# Editing a nanobody against L-ectoine synthase

The starting design was a 124-residue nanobody set against strands and loops of L-ectoine synthase from Streptosporangiaceae.

Target sequence, possibly one domain of the enzyme: MIFRDIADILHTERDVHHEYYRSTRLLLAEDGAGVGLTDTTLNPGTKAAYGYPDRTEIAYCLSGAATAVDLETGEEHAVGPGVLWVAPPGSRFTLAVTEPTRLICVFDPPIEGTGDRRTGPVRR

Starting nanobody: QVQLQESGGGLVQAGGSLRLSCAASEHLSRFGTLGWFRQAPGKEREFVAAINGDTGDTYYADSVKGRFTISRDNAKRTQYLQMSSLKPEDTAVYYCAASKAFFWIRSPSDYDYWGQGTQVTVSS

A model of the two together, with the target as the first chain:
Amino acid sequence: MIFRDIADILHTERDVHHEYYRSTRLLLAEDGAGVGLTDTTLNPGTKAAYGYPDRTEIAYCLSGAATAVDLETGEEHAVGPGVLWVAPPGSRFTLAVTEPTRLICVFDPPIEGTGDRRTGPVRR
Amino acid sequence: QVQLQESGGGLVQAGGSLRLSCAASEHLSRFGTLGWFRQAPGKEREFVAAINGDTGDTYYADSVKGRFTISRDNAKRTQYLQMSSLKPEDTAVYYCAASKAFFWIRSPSDYDYWGQGTQVTVSS
Repeated sequence: MIFRDIADILHTERDVHHEYYRSTRLLLAEDGAGVGLTDTTLNPGTKAAYGYPDRTEIAYCLSGAATAVDLETGEEHAVGPGVLWVAPPGSRFTLAVTEPTRLICVFDPPIEGTGDRRTGPVRR
Repeated sequence: QVQLQESGGGLVQAGGSLRLSCAASEHLSRFGTLGWFRQAPGKEREFVAAINGDTGDTYYADSVKGRFTISRDNAKRTQYLQMSSLKPEDTAVYYCAASKAFFWIRSPSDYDYWGQGTQVTVSS
């Protein structure tokens, strides 16, 4: 059984800060749970494009407001509390964020890590 | 203005190793995807490797898979290309690149920022 409190991973390498978001990596491939899982808050006033060639992302909105645009179809979707979307492999979309938007994101296959190389041991 | 600067190129014997560095004028957390390309004389610029800044996923051209490793160090604002088991056909000018999108694709047109290049020459 894996038990992990988000409070225990804040300010660690699993607590990733980016210009567009803050993402706590609750499950990575090394954890052996079969999926990756992040608790991610998107910063308001940002717009970014996303897509993963070899991975499905499932995102579920807990709070906030954003607009998702599917770049293959041009379709717009409102994102707010209770909205879920699935981005299959090779999909591309944008998120334009109007309020701080908290998502639970699931990745299949699980994400490997932060991609950041540090002076300490490198995890895969 | 974002600036990227490669270093670490040079002359190396076949079978040897070399590490290229790419220093950025900005925090790497500003970018979505970081990459390396190369161009041999008389050829088009070709994809070598990329790393997704959100997931840490790495992608490689088939010709370098298993021999090259892309990584980054956010504290140093630097991405790296570790090259091993070098072959004469790896001889090229190597360019680092960055994109604002978190979507990885192999086309040079998907990258927004480029370095000036560093020469790698592999002798037999």

All structures and binding changes described here were computed, not observed in an experiment. Numbering runs sequentially along each chain and follows no antibody scheme.

The nanobody's CDR1 loop lay against target H18. In CDR2, D54 and D57 formed salt bridges with target R25 and R55. CDR3 laid F102, F103 and W104 across a patch that included target Y20, Y21, Y50 and P53, while framework R72 and N74 reached target T114 and D116.

## S29N

In CDR1, S29 rested on target H18 and made a backbone hydrogen bond to it. With asparagine in its place, the binder was predicted to outbind the starting design by a wide margin, and the edit was kept.

N29 retained those contacts and added hydrogen bonds to the backbone of target H17 and E19, the latter through its own backbone. Binder G56 also bonded to target G113. The longer amide probably reached the target strand better than serine's hydroxyl.

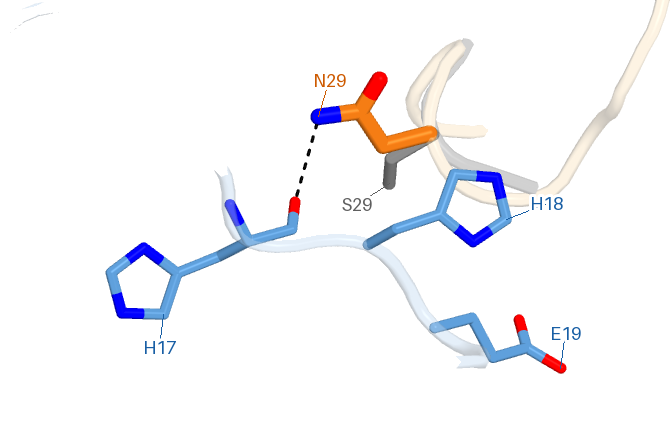
S29N beside target H17, H18 and E19, with the old side chain gray, the new one orange and target residues blue. Here and below, any dashes link polar atoms that lie close in one sampled model; the text goes by what most predictions agree on, which may be fewer bonds.

## I51D

I51 in CDR2 lay against target G115. Aspartate was flagged for a large predicted affinity loss relative to the best design so far.

No reliable binding pose emerged. This position usually faces a nanobody's core, where a charge may have unsettled the loop.

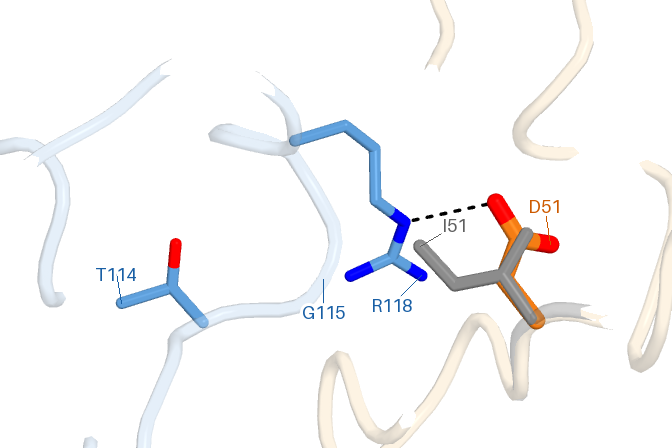
I51D with target T114, G115 and R118.

## D57M

Binder D57 paired with target R55. Methionine's computed affinity marked a steep decline from the best design so far.

The variant could not be placed with confidence, plausibly because a greasy side chain offered the arginine neither an opposite charge nor a good hydrogen bond.

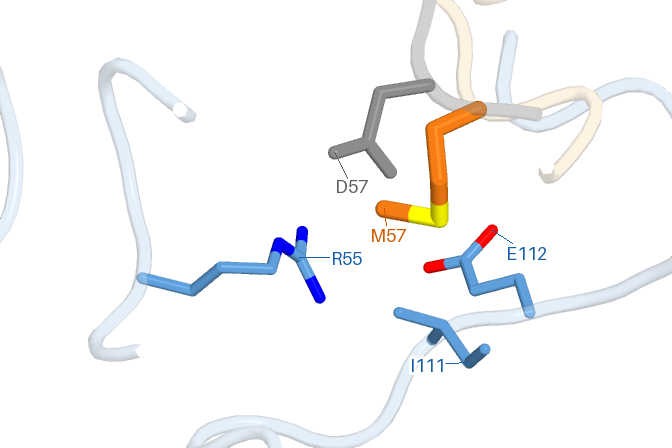
D57M with target R55, I111 and E112.

## F31I

F31 in CDR1 bonded to target H18 through its backbone. When isoleucine was introduced, the prediction was much looser binding.

The complex became uncertain. A backbone bond does not explain this, though the ring may have supported the loop's shape.

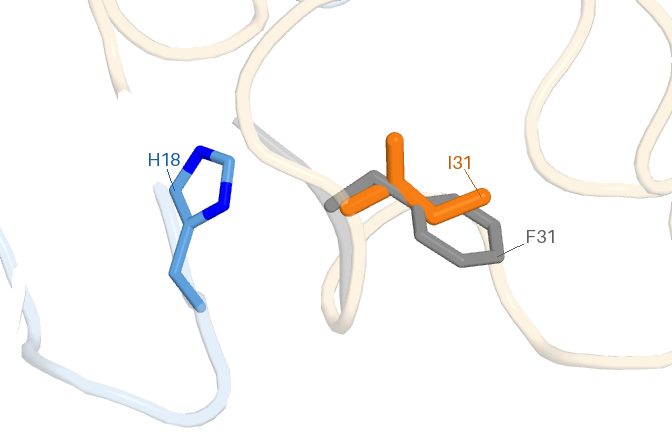
F31I with target H18.

## K100W

K100 in CDR3 only grazed target Y20. Carrying tryptophan there, the binder was expected to fall far short of the best design so far.

No trustworthy pose was found. The rigid indole may not have fitted where a flexible lysine did.

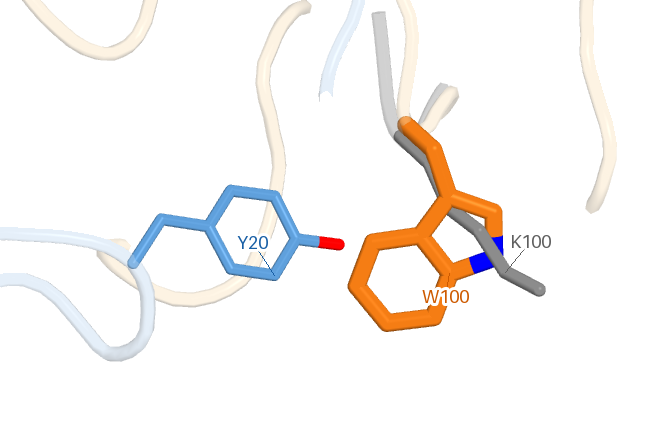
K100W laid onto the earlier design's pose, with target Y20.

## F31G

This edit removed the side chain of binder F31, whose backbone bonded to target H18. The prediction flagged a major loss of affinity.

The binder's placement was unresolved. Glycine probably added flexibility while removing whatever support the ring gave.

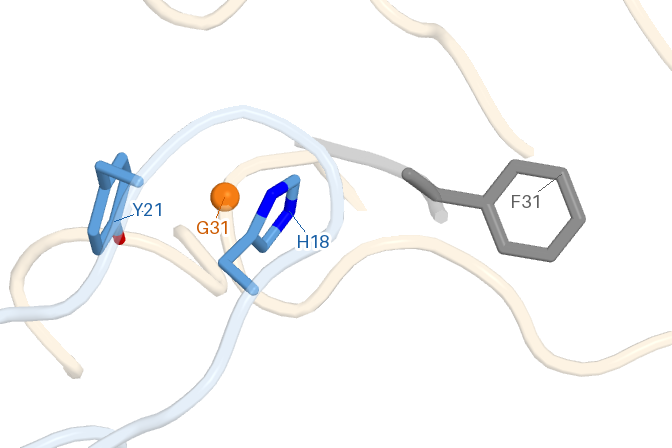
F31G laid onto the earlier design's pose, with target H18 and Y21.

## Y59N

Y59 in CDR2 leaned on target P53. With asparagine, modelled affinity declined from the best design so far.

N59 made no lasting target contact, although binder W104 gained a backbone hydrogen bond to target R92. Aromatic rings stack well on proline, and a short amide apparently could not substitute.

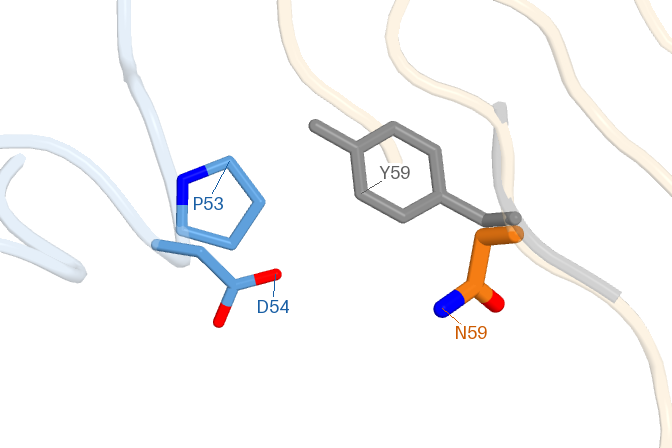
Y59N with target P53 and D54.

## N29H

Binder N29 was hydrogen-bonded along target H17, H18 and E19. Introducing histidine gave far weaker predicted binding, so asparagine stayed.

No convincing complex formed. Histidine can also hydrogen-bond, but its ring probably had the wrong size or geometry for this strand.

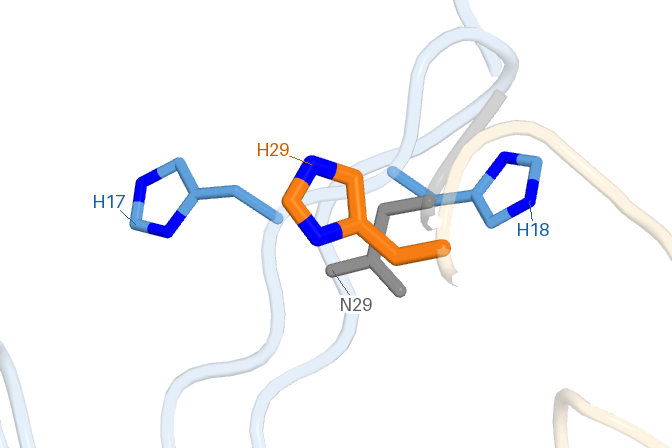
N29H with target H17 and H18.

## N52H

N52 in CDR2 brushed target G51, Y52 and T114. With histidine included, the binder was predicted to badly underperform the best design so far.

H52 bonded to the backbone of target G51 and pressed against Y52, but the backbone bonds from binder N29 to target E19 and binder G56 to target G113 disappeared. The local gain may have shifted the rest of the binder out of register.

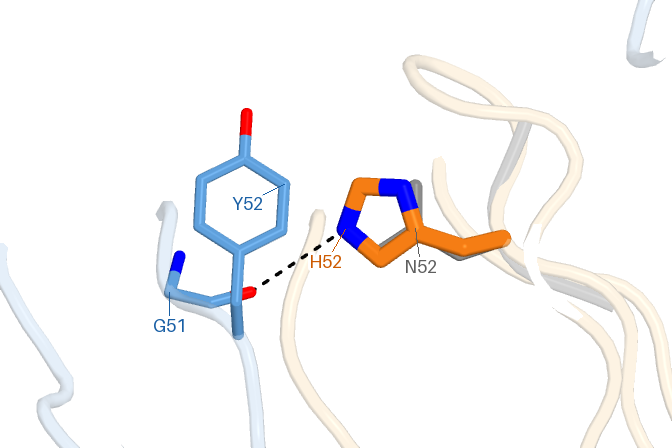
N52H with target G51 and Y52.

## G53V

G53 in CDR2 scarcely reached target Y21 and T114. Valine was flagged for a predicted affinity gain and was carried forward with S29N.

V53 only skimmed target H18 and T114, but binder R72 gained packing and a further hydrogen bond with T114. The benefit was probably indirect, with a compact side chain steadying the loop and its neighbors.

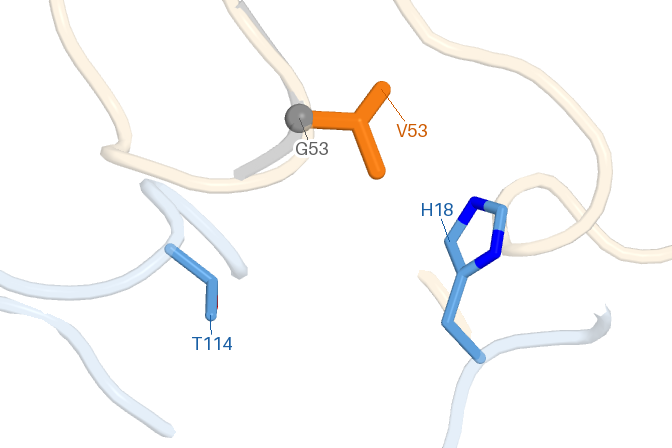
G53V with target H18 and T114.

## F103M

F103 in CDR3 covered target A49, Y50, G51 and R92. Methionine's computed affinity was an improvement over the best design so far, and the edit joined S29N and G53V.

M103 touched the same residues, so the contacts do not explain the gain. A flexible hydrophobic chain may have followed the surface more closely.

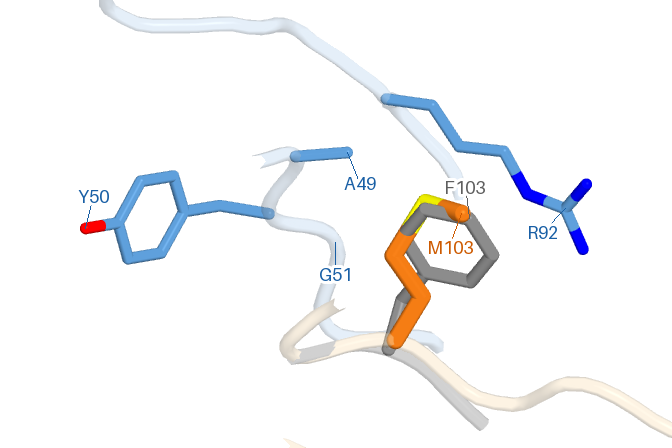
F103M with target A49, Y50, G51 and R92.

## F102M

Binder F102 nestled among target H18, Y20, Y21, A48 and Y50, with backbone bonds to A49 and G51. Once methionine was introduced, modelled binding loosened sharply.

M102 kept most contacts but lost those with target A48 and G51. Binder R72 lost some of its hold, while binder T55 gained backbone bonds to target E112 and G113. This aromatic pocket seemed to need a flat ring.

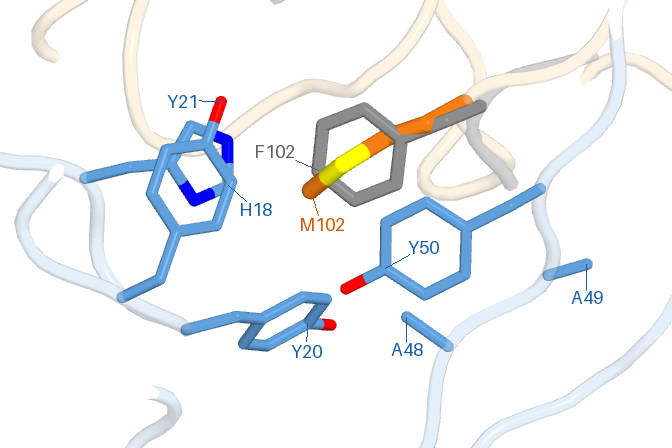
F102M with target H18, Y20, Y21, A48, A49 and Y50.

## F102R

Arginine next replaced binder F102 in the same tyrosine-lined pocket. With this edit, the binder was expected to trail far behind the best design so far.

No dependable pose remained. Burying a charge probably cost more than stacking against the tyrosines could repay.

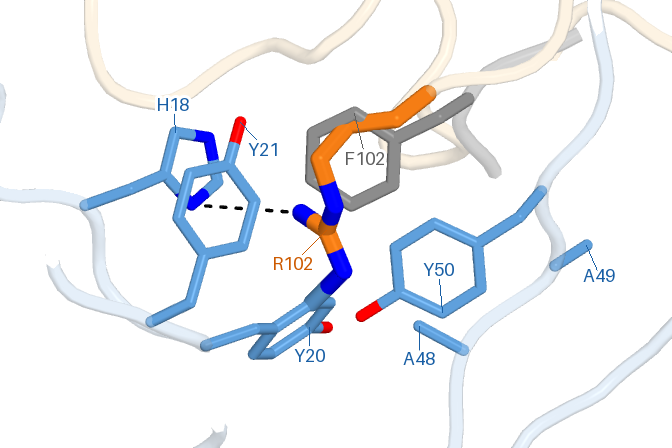
F102R with target H18, Y20, Y21, A48, A49 and Y50.

## F31S

Binder F31, backbone-bonded to target H18, became serine. The calculation flagged a severe drop in predicted affinity.

As with isoleucine and glycine, the pose was uncertain. Such different replacements faring alike suggested a structural role for the ring.

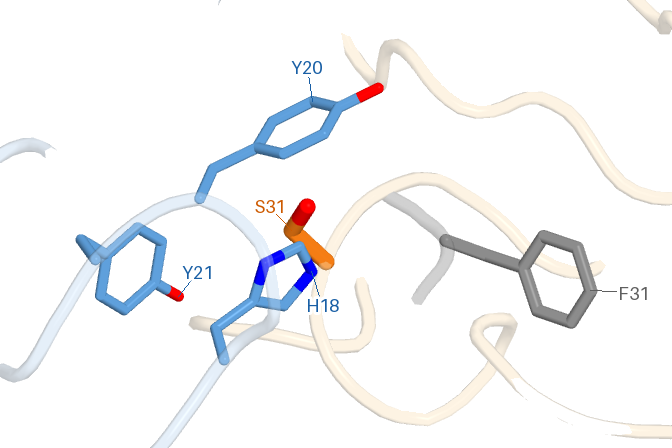
F31S laid onto the earlier design's pose, with target H18, Y20 and Y21.

## V53H

Binder V53 lightly contacted target H18 and T114. With histidine, computed affinity fell far below the best design so far, and valine was retained.

H53 found no stable partner on the target. Binder K100 settled onto target Y20, but binder D54 lost its packing on target Y21, and binder R72 lost a hydrogen bond to target T114. The larger ring may have displaced its neighbors.

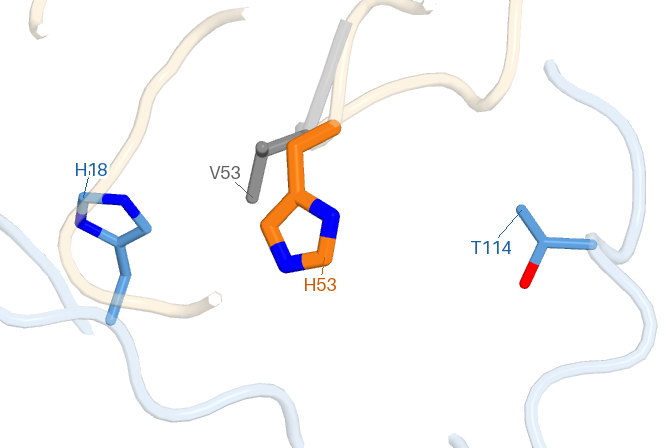
V53H with target H18 and T114.

## D54I

Binder D54 formed a salt bridge with target R25 and both touched and hydrogen-bonded Y21. Putting isoleucine there led to much looser predicted binding.

I54 lay against target Y21 and Y50 and kept a backbone bond to R25, but the salt bridge and the Y21 hydrogen bond were gone. Binder R72 also lost contacts with target T114. Hydrophobic packing apparently could not replace the carboxylate's pairing.

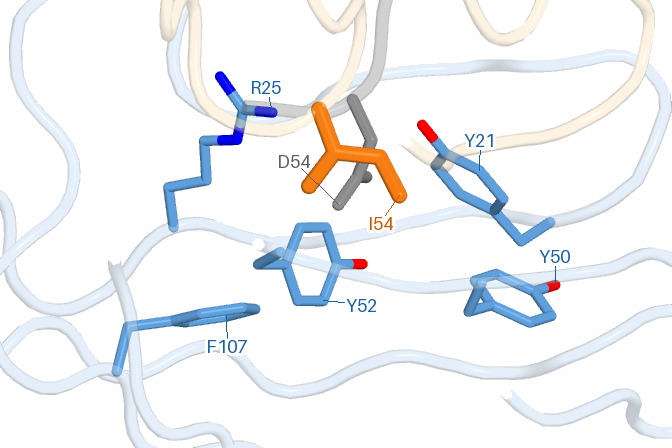
D54I with target Y21, R25, Y50, Y52 and F107.

## D57S

Binder D57 was the salt-bridge partner of target R55. With serine there, the binder was predicted to underperform the best design so far.

S57 hydrogen-bonded to the target's D54 and R55, and the binder's own D54 gained a bond to target Y52. The loss was milder than with methionine, suggesting that polar contacts partly stood in for the charge.

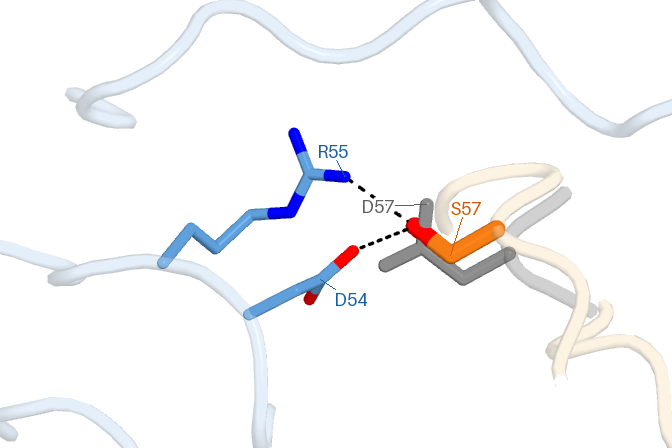
D57S with target D54 and R55.

## S29N, G53V and F103M together

The best design overall carried these three edits. It was predicted to bind far better than the starting design, with a confidently modelled interface.

Final nanobody: QVQLQESGGGLVQAGGSLRLSCAASEHLNRFGTLGWFRQAPGKEREFVAAINVDTGDTYYADSVKGRFTISRDNAKRTQYLQMSSLKPEDTAVYYCAASKAFMWIRSPSDYDYWGQGTQVTVSS

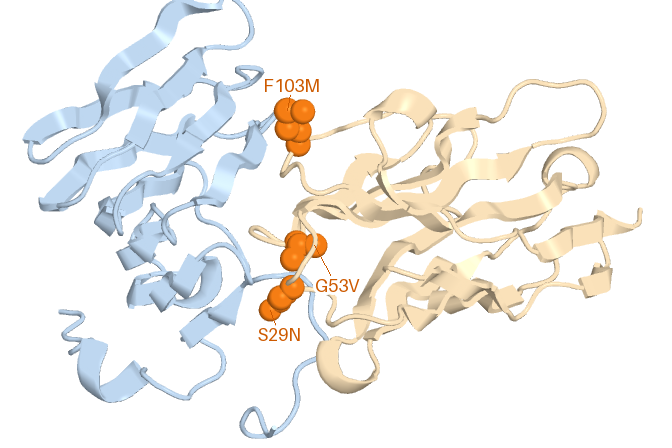
The whole final complex, with the target pale blue, the binder pale orange and the side chains changed by S29N, G53V and F103M as orange spheres.

## What this target wants from a binder

The predictions favor phenylalanine at binder position 102 for the target's aromatic pocket, flexible methionine at 103, and tyrosine at 59 against target P53. They favor aspartates at 54 and 57 facing target R25 and R55, and asparagine at 29 along the backbone of target H17 to E19.

Positions with little side-chain contact matter too. The predictions favor the binder's aromatic F31, hydrophobic I51 and compact V53, probably for loop shape. They argue against bulky rings at 29, 52, 53 and 100, charges at 51 and 102, and removing either aspartate, even when the replacement makes new contacts of its own.